# Substitutions in a minibinder against GTP cyclohydrolase 1

The target is GTP cyclohydrolase 1 from Caldanaerobacter subterraneus subsp. tengcongensis.

Target sequence: MIDKEKIKKAVREILEAIGEDPDREGLLETPDRVARMYEEIFSGLHTDVKDVIKIFQEDEHQEIILVKDIPLYSMCEHHLLPFIGVAHVAYLPRKGRILGLSKVARIVDVLSKRPQLQERLTSEIADTIMEAVNPLGVAVVIEAEHLCMTMRGVKKPGSKTVTSALRGIFRTDQKARAEVMALINSKR

Starting binder, 85 residues: GDDAPRSLFITASSKDPDDLTMTVTVSNGEPMSDDDFDEILDHLSGFGDIVDLLKFARELVRNAVGDDAQIDAIFDKLIRRAAAR

Predicted complex (target, then binder):
């Protein structure tokens, strides 16, 4: 469980350390607002992703299942600044075992609401689906912008990071990989 | 109108033969050096057919940023250098 009182105290100390007056009117509520915000945006830390999974048996299902353009909001663990973008998730079912379509987006949401690295988030989504469904393959693509690249350091606006995690047939079979990428890249 | 040089960086990792995680970062403002090209190619050589991997990376980038002449030129150079190895 998130300790909001500890977060409030820490935020006040950060404000003092950067040279602000935490008692000025504009900052009086800031520690409480940040604590409530962290409770929301880190809610995935205390959710076991296995608890959101539902498996169905749909005999004779042999085609790629794709959920694309899943909104993605997460926090980079290096600086606790956001990265924001979309996820595309595809898998090829084995023996008709499928996830509920809403559960794909829920997996992304739970894993995103943690301090993260985009690369790890991409792999964790893919591995969660591999473990839950045992599909013939999984392909996860995340495309995101990182605010740490936009507003600090060298300030590279327009930077975009794309990650993919391939498992099973989408790693090993070039034709299957080309097919799933064509689906991901298609316009609606 | 953004005439700023584009650059990209590609990394990959794998836990076992049936998986691959690939990261491509596209940036503005710094041109790529010959050392940057060699670093990408040296890294990718551990993960299979470099040309196939570069073509896959190109498709990832096109999905994310659309068509871009500078990015296409970077991938053309990467693929040519990979094929020459």
């Amino acid at each position: 469980m998130i300790d909001k009182e500890k977060i409030k105290k820490a935020v006040r100390e950060i404000l003092e350390a950067i040279g602000e007056d935490p008692d000025r009117e504009g900052l009086l509520e800031t520690p409480d607002r940040v604590a409530r915000m962290y409770e929301e945006i880190f809610s995935g830390l205390h959710t076991d992703v296995k608890d959101v999974i539902k498996i169905f048996q749909e005999d004779e299902h042999q085609e790629i299942i794709l959920v694309k353009d899943i909104p993605l909001y997460s926090m980079c663990e290096h600086h606790l600044l956001p990265f924001i973008g979309v996820a595309h998730v595809a898998y090829l079912p084995r023996k008709g075992r499928i996830l509920g379509l809403s559960k794909v987006a829920r997996i992304v949401d739970v894993l995103s609401k943690r301090p993260q690295l985009q690369e790890r988030l991409t792999s964790e989504i893919a591995d969660t689906i591999m473990e839950a469904v045992n599909p013939l393959g999984v392909a996860v693509v995340i495309e995101a912008e990182h605010l740490c690249m936009t507003m600090r350091g060298v300030k590279k606006p327009g930077s975009k990071t794309v990650t993919s995690a391939l498992r099973g047939i989408f790693r090993t079979d070039q034709k299957a990989r080309a097919e799933v990428m064509a689906l991901i890249n298609s316009k609606r | 109108g953004d005439d700023a040089p584009r650059s990209l960086f590609i990394t990959a990792s794998s836990k076992d033969p049936d998986d691959l995680t690939m990261t491509v970062t596209v940036s503005n403002g710094e041109p790529m050096s010959d050392d940057d090209f060699d670093e990408i190619l040296d890294h990718l050589s551990g993960f299979g057919d470099i040309v196939d991997l570069l073509k896959f990376a190109r498709e990832l980038v096109r999905n994310a940023v659309g068509d871009d002449a500078q990015i296409d030129a970077i991938f053309d150079k990467l693929i040519r250098r990979a094929a020459a190895r």

The site comprises the target's strand from Lys160 to Arg167, its neighbouring residues, and a helical surface bearing Arg177, Met181 and Asn185. The binder's second strand pairs with that strand through backbone hydrogen bonds, while its second helix lies against both strand and helix. All structures and outcomes here are computed, and none is measured. Each variant is made from and compared with the template, the best design so far. Substitutions are always in the binder.

## 1. Val26Ile

Val26Ile makes the design more likely to bind, by the model. Both residues pair with target Lys160 through the backbone of the second strand, so the local contacts do not explain the gain. Elsewhere, binder Asp49 gains a salt bridge to target Arg171, and binder Asp52 loses one to target Arg177. This variant becomes the template.

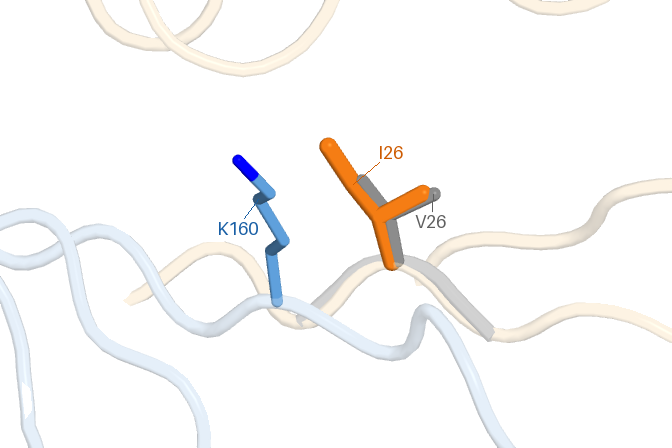
Val26Ile beside target Lys160, with the old side chain in gray, the new one in orange and the target in blue. Throughout, dashed lines are the polar contacts of just the one model drawn; the text goes by what most predictions agree on, which may be fewer bonds.

## 2. Asn63His

With Asn63His, the modelled likelihood of binding stays about the same. On the second helix, asparagine hydrogen-bonds to target Asn185 and the backbone of Ile184. Histidine bonds to target His88, Glu143 and Asn185, and rests against Met181, Ile184 and Asn185. Binder Phe56 and Leu60 each lose some packing, which may offset this wider reach. The template stays.

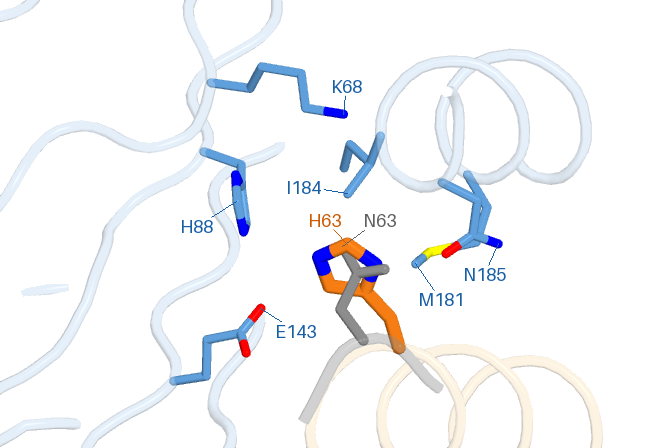
Asn63His among target His88, Glu143, Met181, Ile184 and Asn185.

## 3. Asp16Ser + Phe56Tyr + Asn63His

The model finds Asp16Ser + Phe56Tyr + Asn63His less likely to bind, and it is dropped. Loop position 16 has no lasting target contact either way. On the second helix, Tyr56 keeps phenylalanine's packing and adds a hydrogen bond to target Ser164. His63 lies against target His88 and Asn185 without asparagine's hydrogen bonds. Burying a tyrosine hydroxyl may cost more than its bond returns, but that substitution is never tested alone.

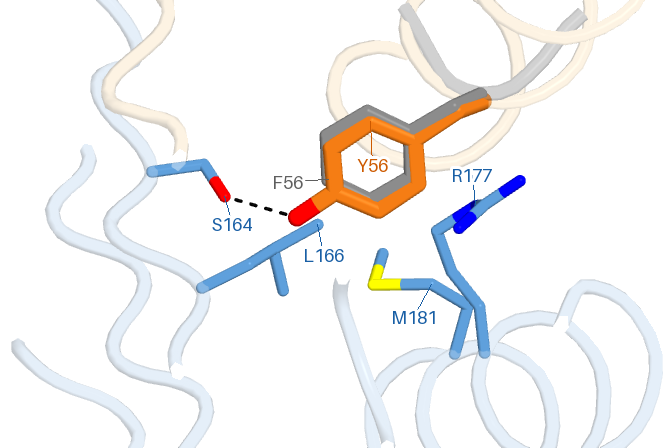
Phe56Tyr with target Ser164, Leu166, Arg177 and Met181.

## 4. Thr21Leu + Val24Ile + Thr25Val

Thr21Leu + Val24Ile + Thr25Val is slightly more likely to bind, by the model, and becomes the template. All three lie in the second strand. Position 21 trades a hydrogen bond to target Ser123 for packing against Glu119, Thr122 and Ala165. Position 24 keeps its backbone pairing with target Val162, and position 25 still only grazes the target. The added nonpolar surface may help, though the credit cannot be divided.

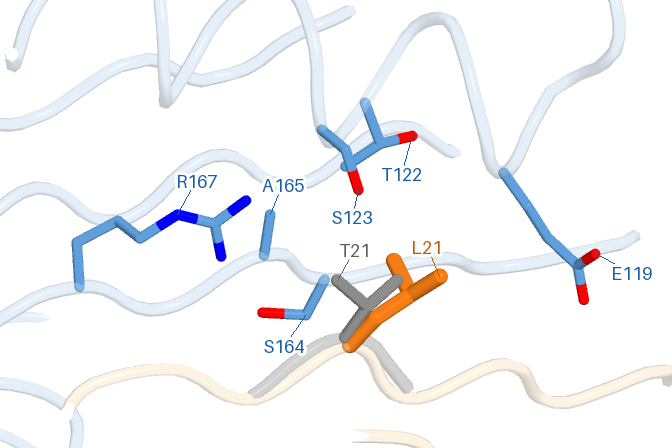
Thr21Leu near target Glu119, Thr122, Ser123 and Ala165.

## 5. Asp19Thr + Ile26Val + Asn63His

Asp19Thr + Ile26Val + Asn63His leaves the predicted chance of binding about level and is not kept. Strand residue Thr19, like aspartate, lies against target Arg167 and bonds to Arg171 through its backbone, suggesting that the negative charge is dispensable. Val26 preserves the strand pairing. His63 retains a hydrogen bond to target Glu143, swaps the one to His88 for packing and adds contact with Ile184.

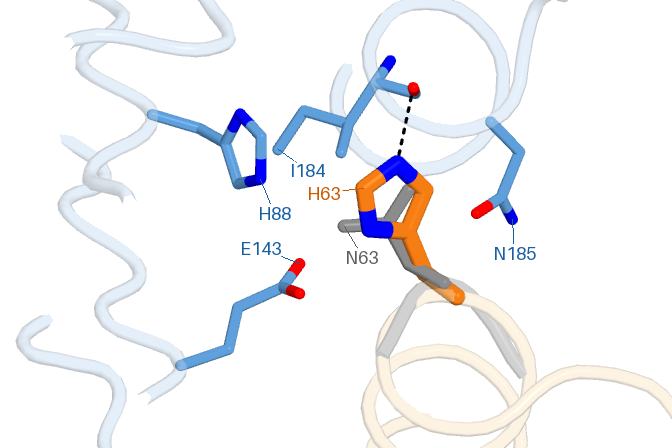
Asn63His with target His88, Glu143, Ile184 and Asn185.

## 6. Pro17Gln

By the model, Pro17Gln is about as likely to bind as the template, which stays. Both residues merely brush target Arg171 and Thr172 from a loop, so glutamine's amide apparently finds no useful partner.

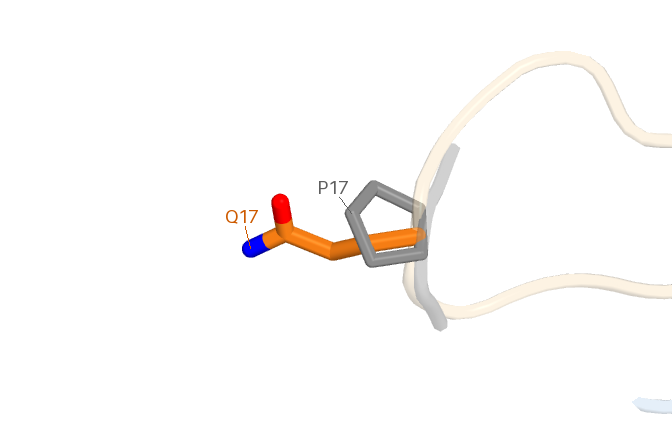
Pro17Gln, with no target residue near enough to be drawn.

## 7. Asp18Gln + Asp19Gln + Phe56Met

Asp18Gln + Asp19Gln + Phe56Met hardly alters the modelled likelihood of binding and is not carried forward. The glutamines keep the hydrogen bonds to target Gly168 and Arg171, which use the binder's backbone. Met56 covers target Leu166, Arg177 and Met181 as phenylalanine does, but loses Ser164. A flexible hydrophobic side chain seems able to stand in for the ring.

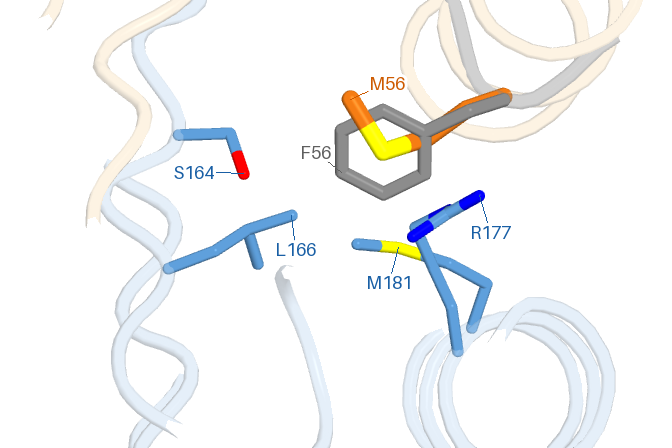
Phe56Met with target Ser164, Leu166, Arg177 and Met181.

## 8. Val25Trp

After Val25Trp, binding is about equally likely in the model. Valine skims target Met149, Lys160 and Thr161, whereas tryptophan settles against Thr161. This strand position appears to have room for bulk without rewarding it. The template keeps valine.

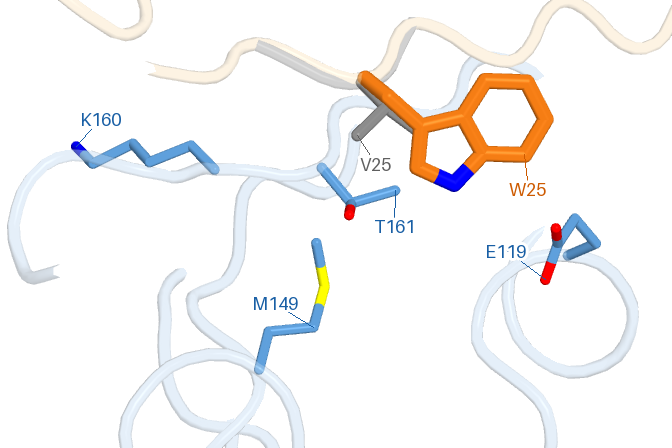
Val25Trp near target Glu119, Met149, Lys160 and Thr161.

## 9. Ile26Val

Ile26Val makes no appreciable difference to the predicted chance of binding. The backbone bond to target Lys160 persists. This reverses variant 1 without erasing its gain, so isoleucine's advantage may depend on the surrounding strand, which has since changed. The template retains Ile26.

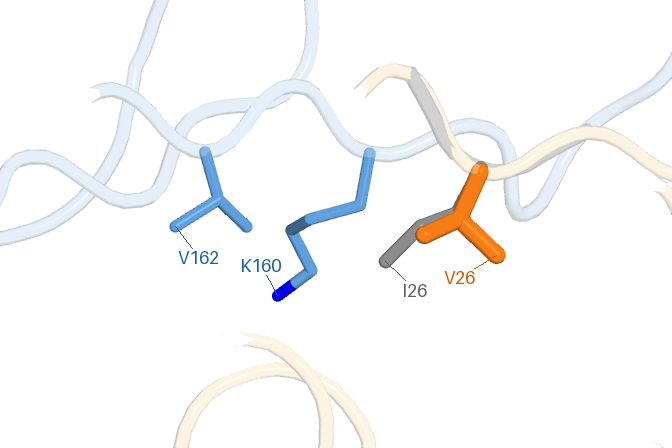
Ile26Val beside target Lys160 and Val162.

## 10. Ile26Asn

Ile26Asn is far less likely to bind, by the model, and is discarded. Backbone pairing with target Lys160 gives way to a hydrogen bond to the backbone of Pro157, and the binder shifts. At the strand's other end, binder Asp18 loses its pairing with target Gly168. Isoleucine and valine are nonpolar, beta-branched and well suited to strands. Polar asparagine is a poorer strand former and may unsettle the whole pairing.

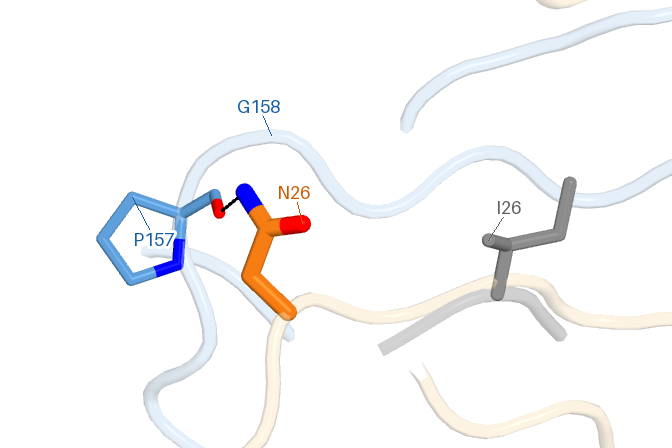
Ile26Asn near target Pro157 and Gly158, with the old binder overlaid on the new pose.

## 11. Asp19Phe + Thr23Tyr + Ile24Ser

Asp19Phe + Thr23Tyr + Ile24Ser makes binding much less likely in the model, so the template stands. In the template, Asp19 contacts target Arg167 and Arg171, binder Thr23 meets target Glu119 and Thr163, and binder Ile24 pairs with target Val162. The variant cannot be placed reliably, leaving its contacts unknown. The rings may crowd the interface, or losing beta-branched residues may weaken the strand, but no single cause is isolated.

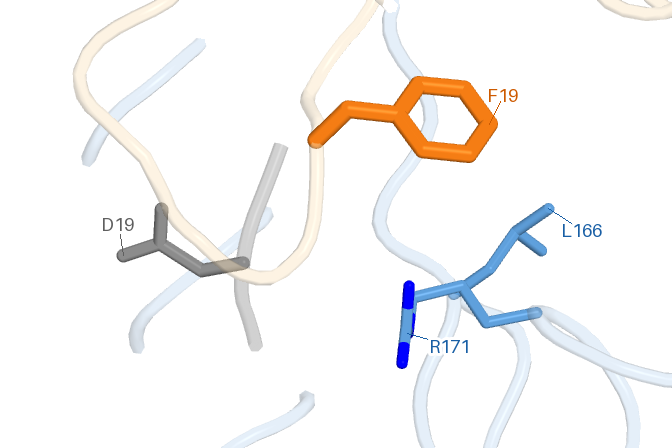
Asp19Phe near target Leu166 and Arg171, with the old binder overlaid on the new pose.

## 12. Gly48Ser + Glu59Leu + Asn63His

The model rates Gly48Ser + Glu59Leu + Asn63His slightly more likely to bind, making it the template. Loop position 48 has no persistent target contact before or after. On the second helix, Leu59 gives up glutamate's hydrogen bonds to target Asn185 and stays against nonpolar Met181. His63 keeps the bond to target Glu143 and nestles among His88, Ile184, Asn185 and Arg188. Histidine brings no gain in earlier variants, so the benefit may depend on the combination.

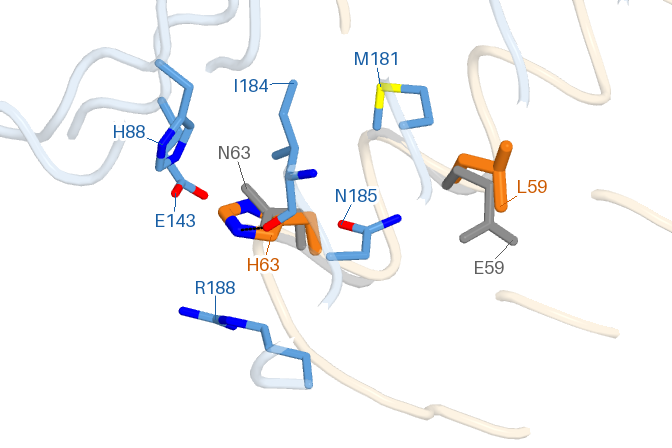
Asn63His and Glu59Leu with target His88, Glu143, Met181, Ile184, Asn185 and Arg188.

## 13. Leu59Ser

Leu59Ser leaves the design about as likely to bind, by the model. Small, polar serine still touches target Met181, suggesting that leucine's hydrophobic bulk is not essential. The template is unchanged.

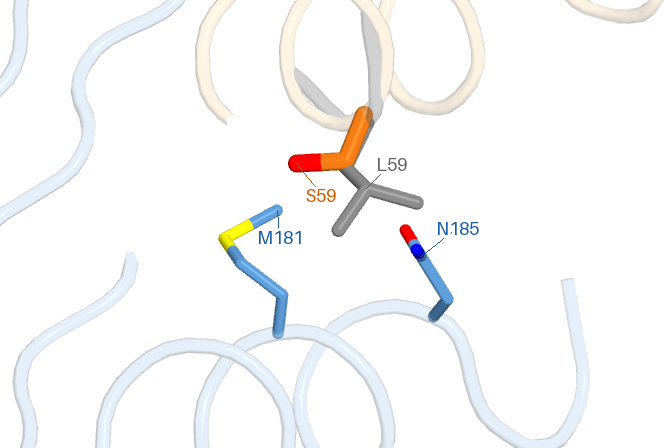
Leu59Ser beside target Met181 and Asn185.

## 14. Ser13Asp + His43Asn + Leu59Ser

For Ser13Asp + His43Asn + Leu59Ser, the predicted likelihood of binding roughly matches that of the template, which stays. Positions 13 and 43, in the first strand and first helix, make no sustained target contact with either residue. Ser59 again preserves the contact with target Met181.

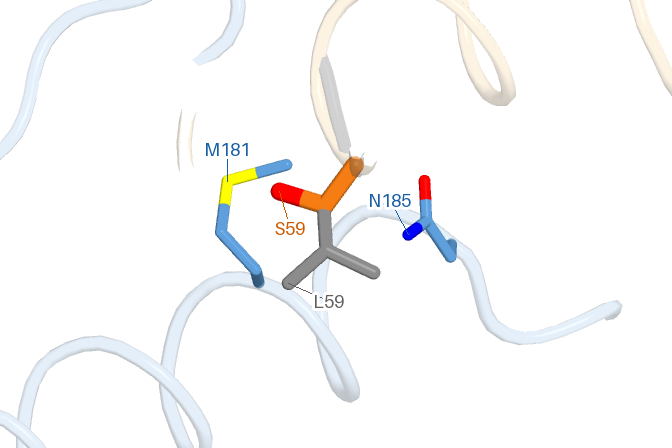
Leu59Ser in this combination, with target Met181 and Asn185.

## The resulting design and what the target favors

The best design is variant 12, which is far more likely to bind than the start, by the model, and has a confidently predicted interface. It carries Thr21Leu + Val24Ile + Thr25Val + Val26Ile + Gly48Ser + Glu59Leu + Asn63His.

Final sequence: GDDAPRSLFITASSKDPDDLLMTIVISNGEPMSDDDFDEILDHLSGFSDIVDLLKFARLLVRHAVGDDAQIDAIFDKLIRRAAAR

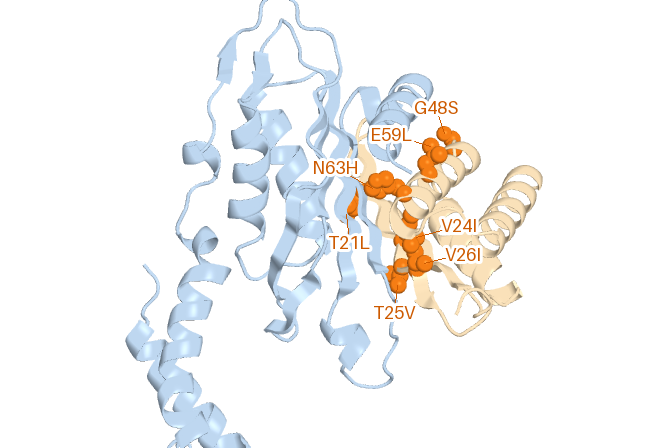
The final complex, with the target in pale blue, the binder in pale orange and side chains that differ from the start as orange spheres.

The predictions favor intact backbone pairing of binder positions 18, 20, 22, 24 and 26 with target Gly168, Leu166, Ser164, Val162 and Lys160. Isoleucine or valine suits 24 and 26, threonine fits at 23, and leucine at 21 belongs to a slightly favorable combination.

On the binder's helix, they favor hydrophobic cover over target Leu166, Met181 and Val162, supplied by phenylalanine or methionine at 56 and leucine at 60, although 60 is never varied. Position 63 accepts histidine or asparagine, either able to hydrogen-bond to target Glu143. Positions 17, 25 and 59 tolerate quite different side chains.

The predictions argue against asparagine at 26, against aromatics at 19 and 23 combined with serine at 24, and, more tentatively, against tyrosine at 56.